One tyrosine stands out on the target, a DUF2218 domain-containing protein from an unclassified Demequina: it is the only strand residue in a site otherwise built from helices and loops.

The target sequence, possibly a single domain of that protein: MTTENPAPALSITGRARTERAARFAKQLASHLGNTLPIVSDGPVHRVEYKGVVGTVTETDTSLELSIIAPAAPLLFGAMRTLERHLVRFGEREGVTVEWDDPATDAAYRSAIAAQAQQQAQEQAPGQAQEHDQH

The starting design, a 72-residue minibinder: QSLMEIFQRLYAMYLNNGSSRRRFKRELRRLVKSGEITAKEAEYLAAFMHLMFLDEDEDDDDDDDDDEDDDD

This is the structural model for those sequences.
């Protein structure tokens, strides 16, 4: 069993459970289409970027997510892009994204934890807090 | 899989330097020249950076926030 081709691409599937999949899919495609090349064909929305292929498919109860990427940074970046936007669009109904590979999900969450922490620091109250003398 | 560790370090530098994309790109070029990463790996990290900040590209280049209304 010898690999003759380049290393295989990385992939993951997942979903966002919602009864409003078509609405969120159109919102996602419109928003991402401003900066990424996205093609929609009925319930299927596909984006390619730097060798990443992302697919979002509408069902009655979910958006089904599929990502293929040439390297972990691109896989995680695509996961974050899809998850962040879908969570934001579905905030009122508490939409979350479930990724089907726990090991990849954990690595992904570790990889983006620094950004979430930095965003919290940006929102920190007071800028001269240790110099506040009252 | 040290690429993500490199990104985390670069990202911290990026935030500490006023979110300067010019400095981020300069550091990627430095890492390529030092041999710490390849040019292909630098492309992957730059693409990851772009994906991380899709929405933030629109925020901070305007100075509209400091001007409450028209001046007249």
């Amino acid at each position: 069993m010898t690999t003759e081709n380049p290393a295989p691409a990385l992939s993951i599937t997942g979903r966002a459970r919602t009864e409003r999949a078509a609405r969120f899919a159109k919102q996602l495609a419109s928003h991402l289409g401003n900066t990424l090349p996205i093609v929609s064909d009925g319930p299927v929305h596909r984006v390619e970027y730097k060798g990443v292929v992302g697919t979002v498919t509408e069902t009655d109860t979910s958006l089904e997510l599929s990502i293929i990427a040439p390297a972990a940074p691109l896989l995680f970046g695509a996961m974050r892009t899809l998850e962040r936007h879908l969570v934001r669009f579905g905030e009122r109904e508490g939409v979350t994204v479930e990724w089907d590979d726990p090991a990849t999900d954990a690595a992904y969450r570790s990889a983006i934890a620094a950004q979430a922490q930095q965003q919290a620091q940006e929102q920190a109250p007071g800028q001269a807090q240790e110099h506040d003398q009252h | 899989q040290s690429l993500m560790e490199i990104f985390q370090r670069l990202y911290a530098m990026y935030l500490n330097n006023g979110s300067s994309r010019r400095r981020f790109k300069r550091e990627l070029r430095r890492l390529v020249k030092s041999g710490e990463i390849t040019a292909k790996e630098a492309e992957y990290l730059a693409a990851f950076m772009h994906l991380m900040f899709l929405d933030e590209d629109e925020d901070d280049d305007d100075d509209d926030d400091d001007d409450e209304d028209d001046d007249d």

That tyrosine is the target's Y49, and it meets the binder's third helix. The binder's first helix reaches target P73, F76, Q115 and Q118. All structures and binding outcomes here are computational estimates, and none has been measured. Every mutation is in the binder, and each mutant is built on and compared with the baseline, the best design so far.

What happens when L51E+D55Y changes the third helix in two places?

Prediction: The mutant ranks far lower and cannot be placed reliably on the target. In the baseline, L51 rests against target L36, Y49 and G77, while D55 hydrogen-bonds to target H31 and H85 and forms a salt bridge with R88. Putting a charge into leucine's largely nonpolar surroundings is plausibly costly, but the two mutations cannot be judged separately.

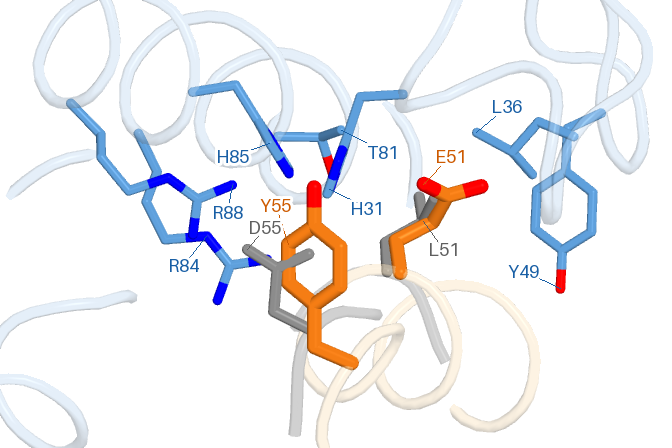
L51E+D55Y laid onto the earlier pose near target L36, Y49, H85 and R88, with old side chains gray, new ones orange and target residues blue. Each close-up shows one of several predicted models, with close polar atoms joined by dashes; some don't hold up in repeat predictions, and the text doesn't count them.

How does a larger side chain fare in A47L, on the same helix?

Prediction: It underperforms in silico. A47 holds its methyl group against target Y49 and K50, and with leucine the binding arrangement becomes uncertain. There may be too little room for the extra carbons.

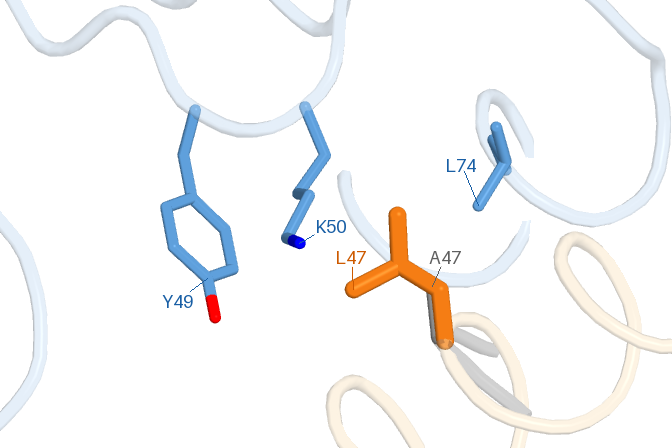
A47L beside target Y49, K50 and L74.

What does an aromatic ring do in L54Y?

Prediction: The rank is about the same, and the baseline stays. L54 touches target T35. Tyrosine lies against target L32, T35, L36 and H85 and hydrogen-bonds to T35 and the backbone of L32. The added contacts bring no clear gain, so a busier interface need not be a better one.

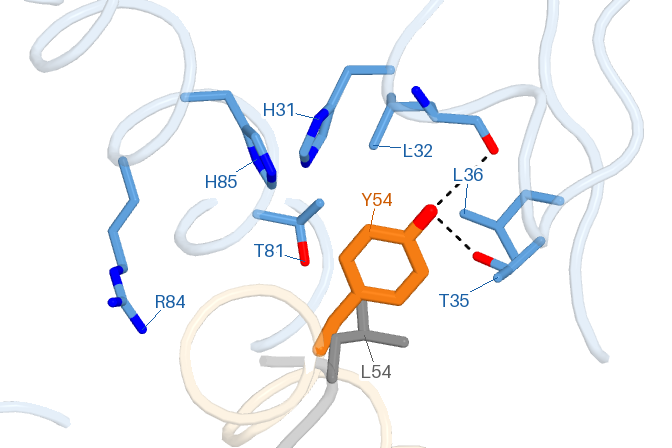
L54Y among target L32, T35, L36 and H85.

Where does L51D+D55N stand?

Prediction: It is far inferior by the score, with no dependable pose. Aspartate replaces the leucine beside target L36, Y49 and G77, and asparagine removes the charge that pairs with target R88. Either could matter, though this mutant shares an acid at position 51 with L51E+D55Y.

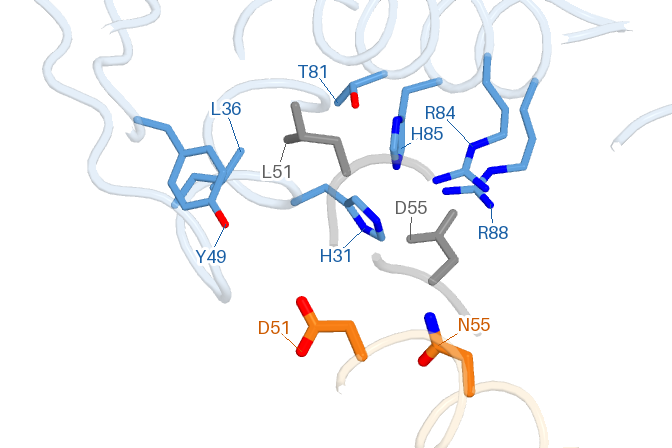
L51D+D55N laid onto the earlier pose, near target L36, Y49, H85 and R88.

And if the ring at position 54 is tryptophan, in L54W?

Prediction: This mutant ranks lower. The leucine's contact with target T35 gives way to an unresolved interface. Since tyrosine is tolerated, the wider double ring may exceed the space available.

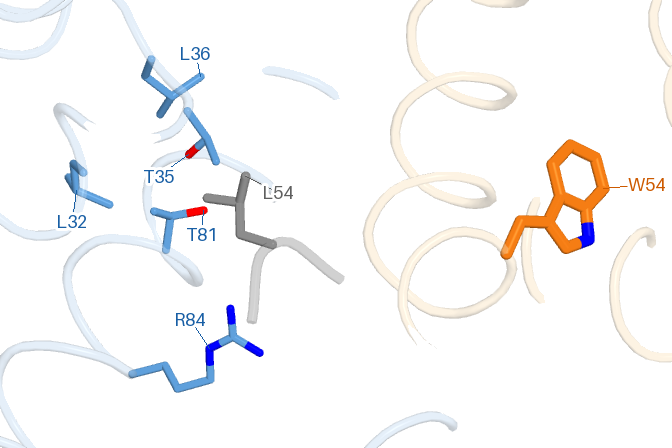
L54W laid onto the earlier pose, by target L32, T35 and L36.

What comes of exchanging one hydrophobic side chain for another with L51M?

Prediction: By the score, methionine is inferior. It yields no trustworthy placement, whereas leucine fits against target L36, Y49 and G77. Hydrophobicity alone seems insufficient, and leucine's compact, branched shape may suit this surface better than a flexible chain.

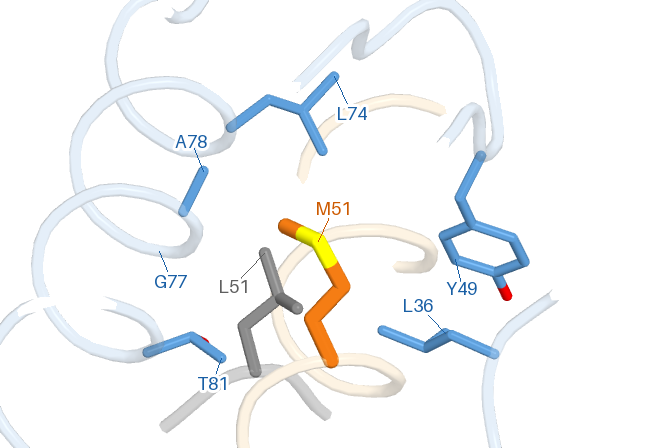
L51M near target L36, Y49 and G77.

Over on the first helix, what is the effect of Q8N?

Prediction: The mutant outperforms the baseline in silico and replaces it. Q8 only grazes target S110 and A111. Asparagine, shorter by one carbon, hydrogen-bonds to target Q115 and makes a backbone hydrogen bond with Q118, while binder L15 gains contact with target Q119. The shorter amide appears better positioned for this glutamine-rich helix.

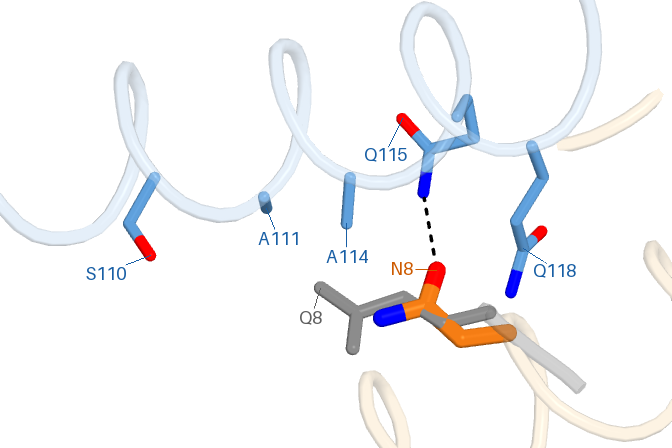
Q8N with target S110, A111, Q115 and Q118.

With N8 carried forward, how does L51A compare?

Prediction: It ranks far lower. L51 now lies against target Y49 and G77, and with only a methyl group there the binder finds no reliable position. As a lone mutation, this supports the inference that leucine's bulk is needed to fill the space over the glycine.

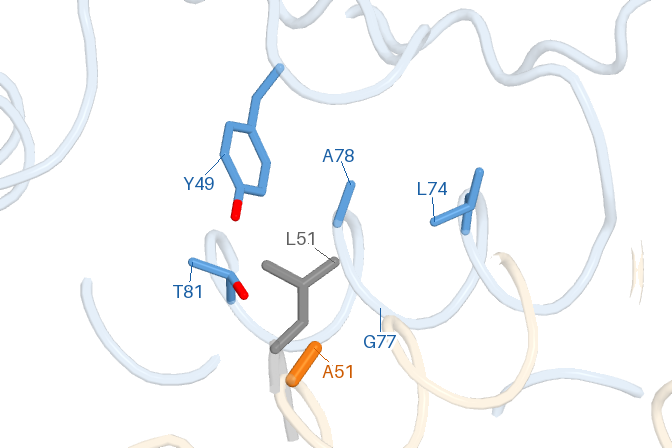
L51A facing target Y49, G77 and T81.

What follows from F48I, in the third helix?

Prediction: Isoleucine underperforms in silico. F48 covers target P73, F76 and G77, while I48 reaches P73 and L74 in a shifted pose. Binder L51 gains a backbone hydrogen bond with target T81, but L3, M4 and L15 lose their respective contacts with target P73, F76 and Q118. The flat ring probably helps seat both binder helices.

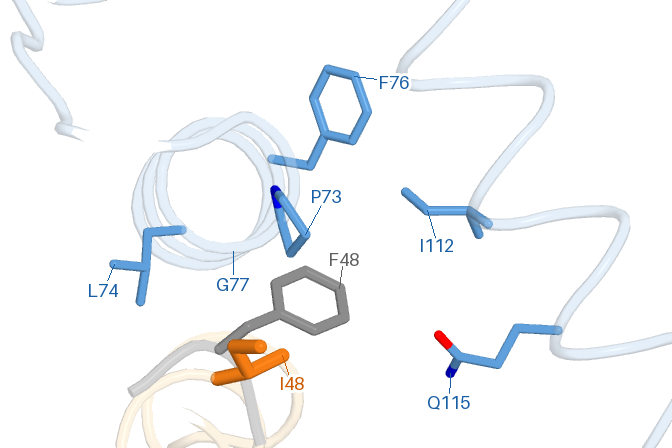
F48I against target P73, L74, F76 and G77.

How does position 47 respond to A47W?

Prediction: The result is far inferior by the score. Alanine's contacts with target Y49 and K50 give way to an uncertain complex. Leucine costs something here and tryptophan costs more, which suggests a tight gap.

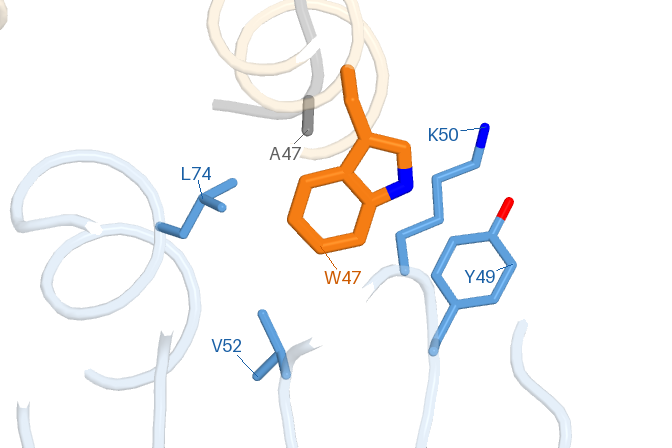
A47W next to target Y49, K50 and V52.

What about Y11L+E43N, with a mutation in both the first and third helices?

Prediction: The pair underperforms by a wide margin in silico, leaving no credible pose. Y11 lies along target Q115 and Q118, while E43 just brushes target K50. Losing the broad ring is a plausible cause, but neither mutation is tested alone.

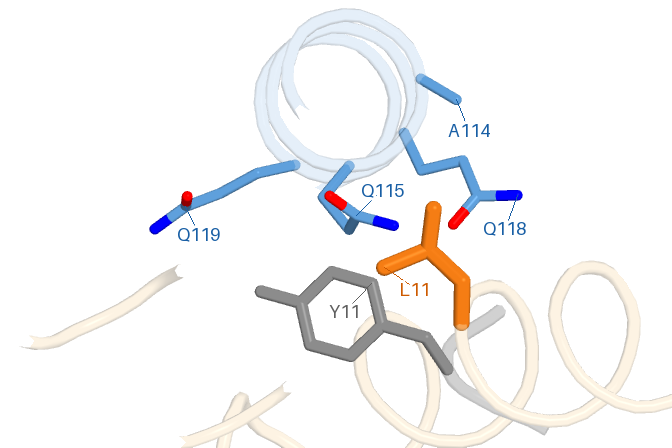
Y11L laid onto the earlier pose, alongside target Q115 and Q118.

Where does H50R+D55A rank?

Prediction: It ranks higher and becomes the baseline. Binder R50 keeps histidine's contact with target Y49 and adds a hydrogen bond to the backbone of target T35. A55 gives up aspartate's bonds to target H31, H85 and R88, and nestles against R80, T81 and R84. Binder L54 gains contact with target L32 and T81, and binder L51 gains a backbone hydrogen bond with T81, while binder M52 loses one with target R80.

Arginine's reach and alanine's small size may let the helix settle differently, though the credit cannot be divided. Aspartate at 55 is evidently dispensable in this combination, which casts further suspicion on position 51 in the earlier double mutants.

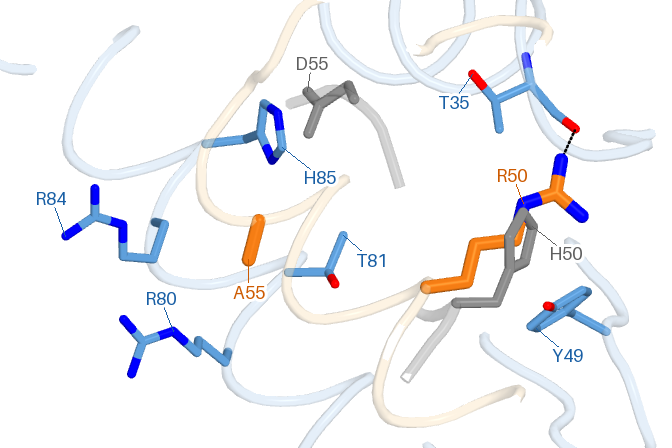
H50R+D55A with the old binder laid onto the new pose, near target T35, Y49, R80, T81 and R84.

What does Y44D do to this baseline?

Prediction: The mutant falls far lower in rank, and its placement is doubtful. Y44 covers target P70, A71 and L74, a nonpolar patch. Aspartate is small and charged, so it probably cannot replace that cover.

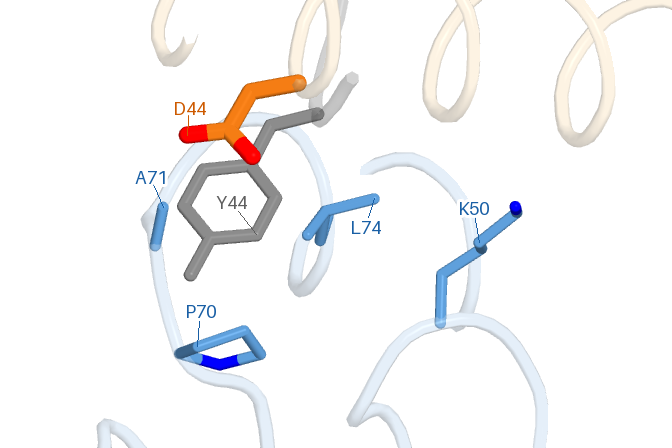
Y44D by target P70, A71 and L74.

How do the two mutations of F7D+L54A fare together?

Prediction: They are far inferior by the score, with no convincing pose. F7 leans on target Q115, and L54 now sits among target L32, T35, L36 and T81, with a backbone hydrogen bond to H85. Both mutations remove hydrophobic bulk from the interface, so either or both could be responsible.

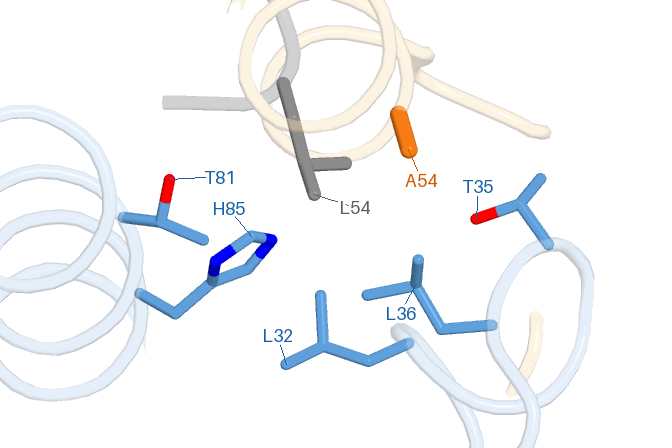
L54A amid target L32, T35, L36, T81 and H85.

What happens when L15K brings a positive charge to the first helix?

Prediction: It underperforms heavily in silico. Lysine touches target Q119 just as leucine does, but the pose moves. Binder N8 gains packing against target Q115 and Q118, and binder A12 against Q118. Meanwhile L3 loses target P73, F7 loses target Q115, and E43 loses its salt bridge with target K50. The local contact does not explain the drop, which may reflect the wider rearrangement.

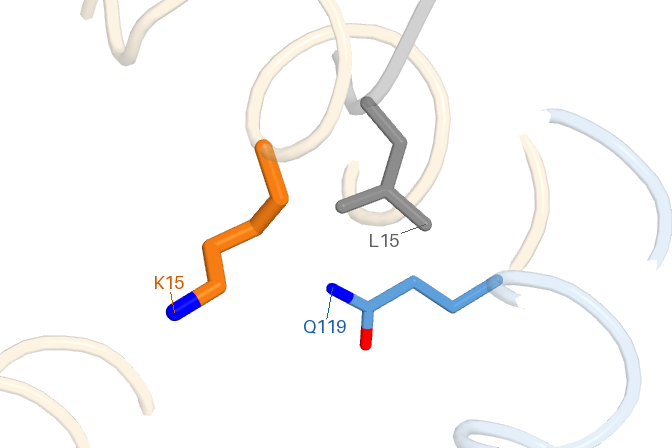
L15K beside target Q119, with the old binder laid onto the new pose.

How does L3I+E43R compare?

Prediction: This mutant ranks far lower and has no reliable fit to the target. L3 rests on target P73, and E43 forms a salt bridge with target K50. Arginine would put like charges together, a plausible penalty, but isoleucine's different branching may also contribute.

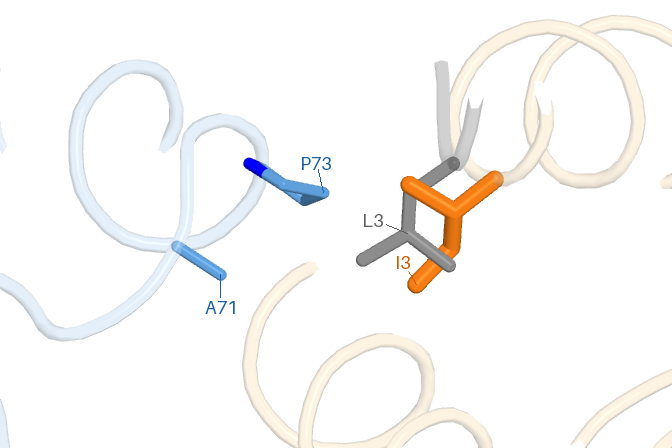
L3I close to target A71 and P73.

What difference does a hydroxyl group make in F48Y?

Prediction: Tyrosine is superior by the score, and this mutant becomes the baseline. It keeps phenylalanine's contacts with target P73, F76, G77 and Q115 and adds hydrogen bonds to R80 and Q115. Unlike isoleucine, it preserves the ring, and its hydroxyl appears well placed for the polar rim of the patch.

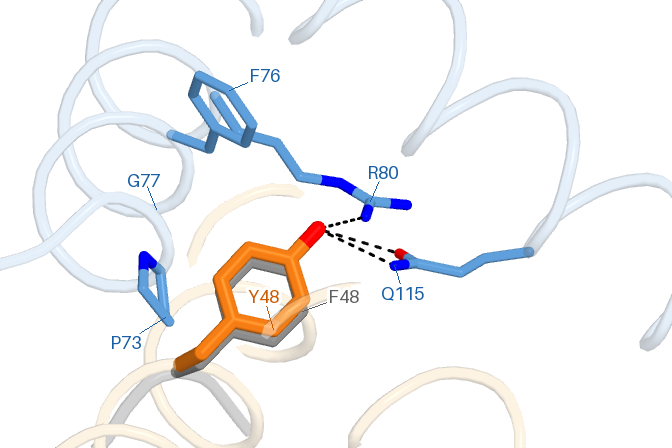
F48Y with target P73, F76, G77, R80 and Q115.

And what of D61E, in the binder's acidic tail?

Prediction: The rank is essentially unchanged, so the baseline is kept. Neither aspartate nor glutamate makes lasting contact with the target, and an exchange that preserves the charge there would be expected to matter little.

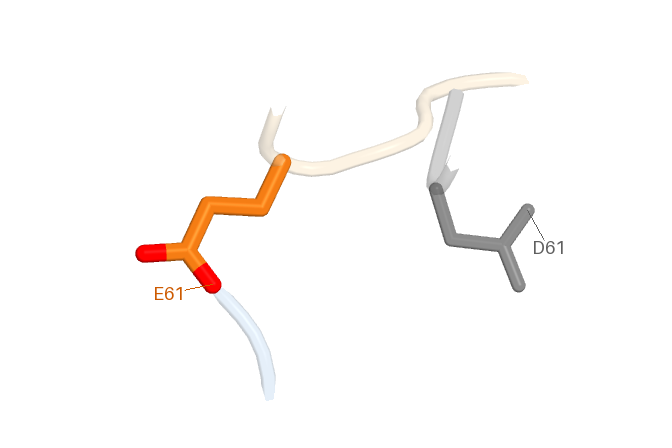
D61E with the old binder laid onto the new pose, and no target residue close enough to draw.

The best design overall carries Q8N+F48Y+H50R+D55A. It ranks far higher than the start, and its predicted interface is confident.

Its sequence: QSLMEIFNRLYAMYLNNGSSRRRFKRELRRLVKSGEITAKEAEYLAAYMRLMFLAEDEDDDDDDDDDEDDDD

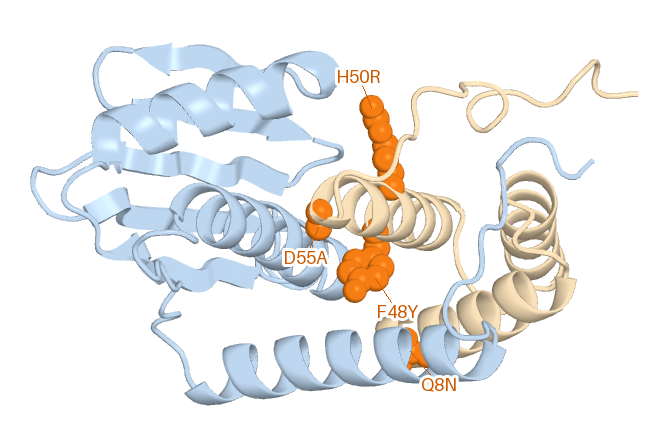
The whole final complex, with the target pale blue, the binder pale orange and the side chains that differ from the start as orange spheres.

So what does this target want from a binder? The predictions favor a closely fitted third helix, with alanine at 47 against target Y49 and K50, leucine at 51 over target Y49 and G77, and tyrosines at 44 and 48 on the patch from target P70 to G77. The ring at 48 does best with a hydroxyl to reach target R80 and Q115. Position 54 suits leucine, and tolerates tyrosine in the starting design. Arginine at 50 and alanine at 55 are favored as a pair. In the final model, binder E43 pairs with target K50, E56 with target R84 and R88, and D57 with target R88.

On the first helix, the predictions favor asparagine at 8 and leucine at 15 along the target's glutamines, with less direct support for keeping L3, F7 and Y11. They weigh against bulk at 47, any tested replacement of L51, isoleucine at 48, tryptophan at 54, aspartate at 44 and lysine at 15.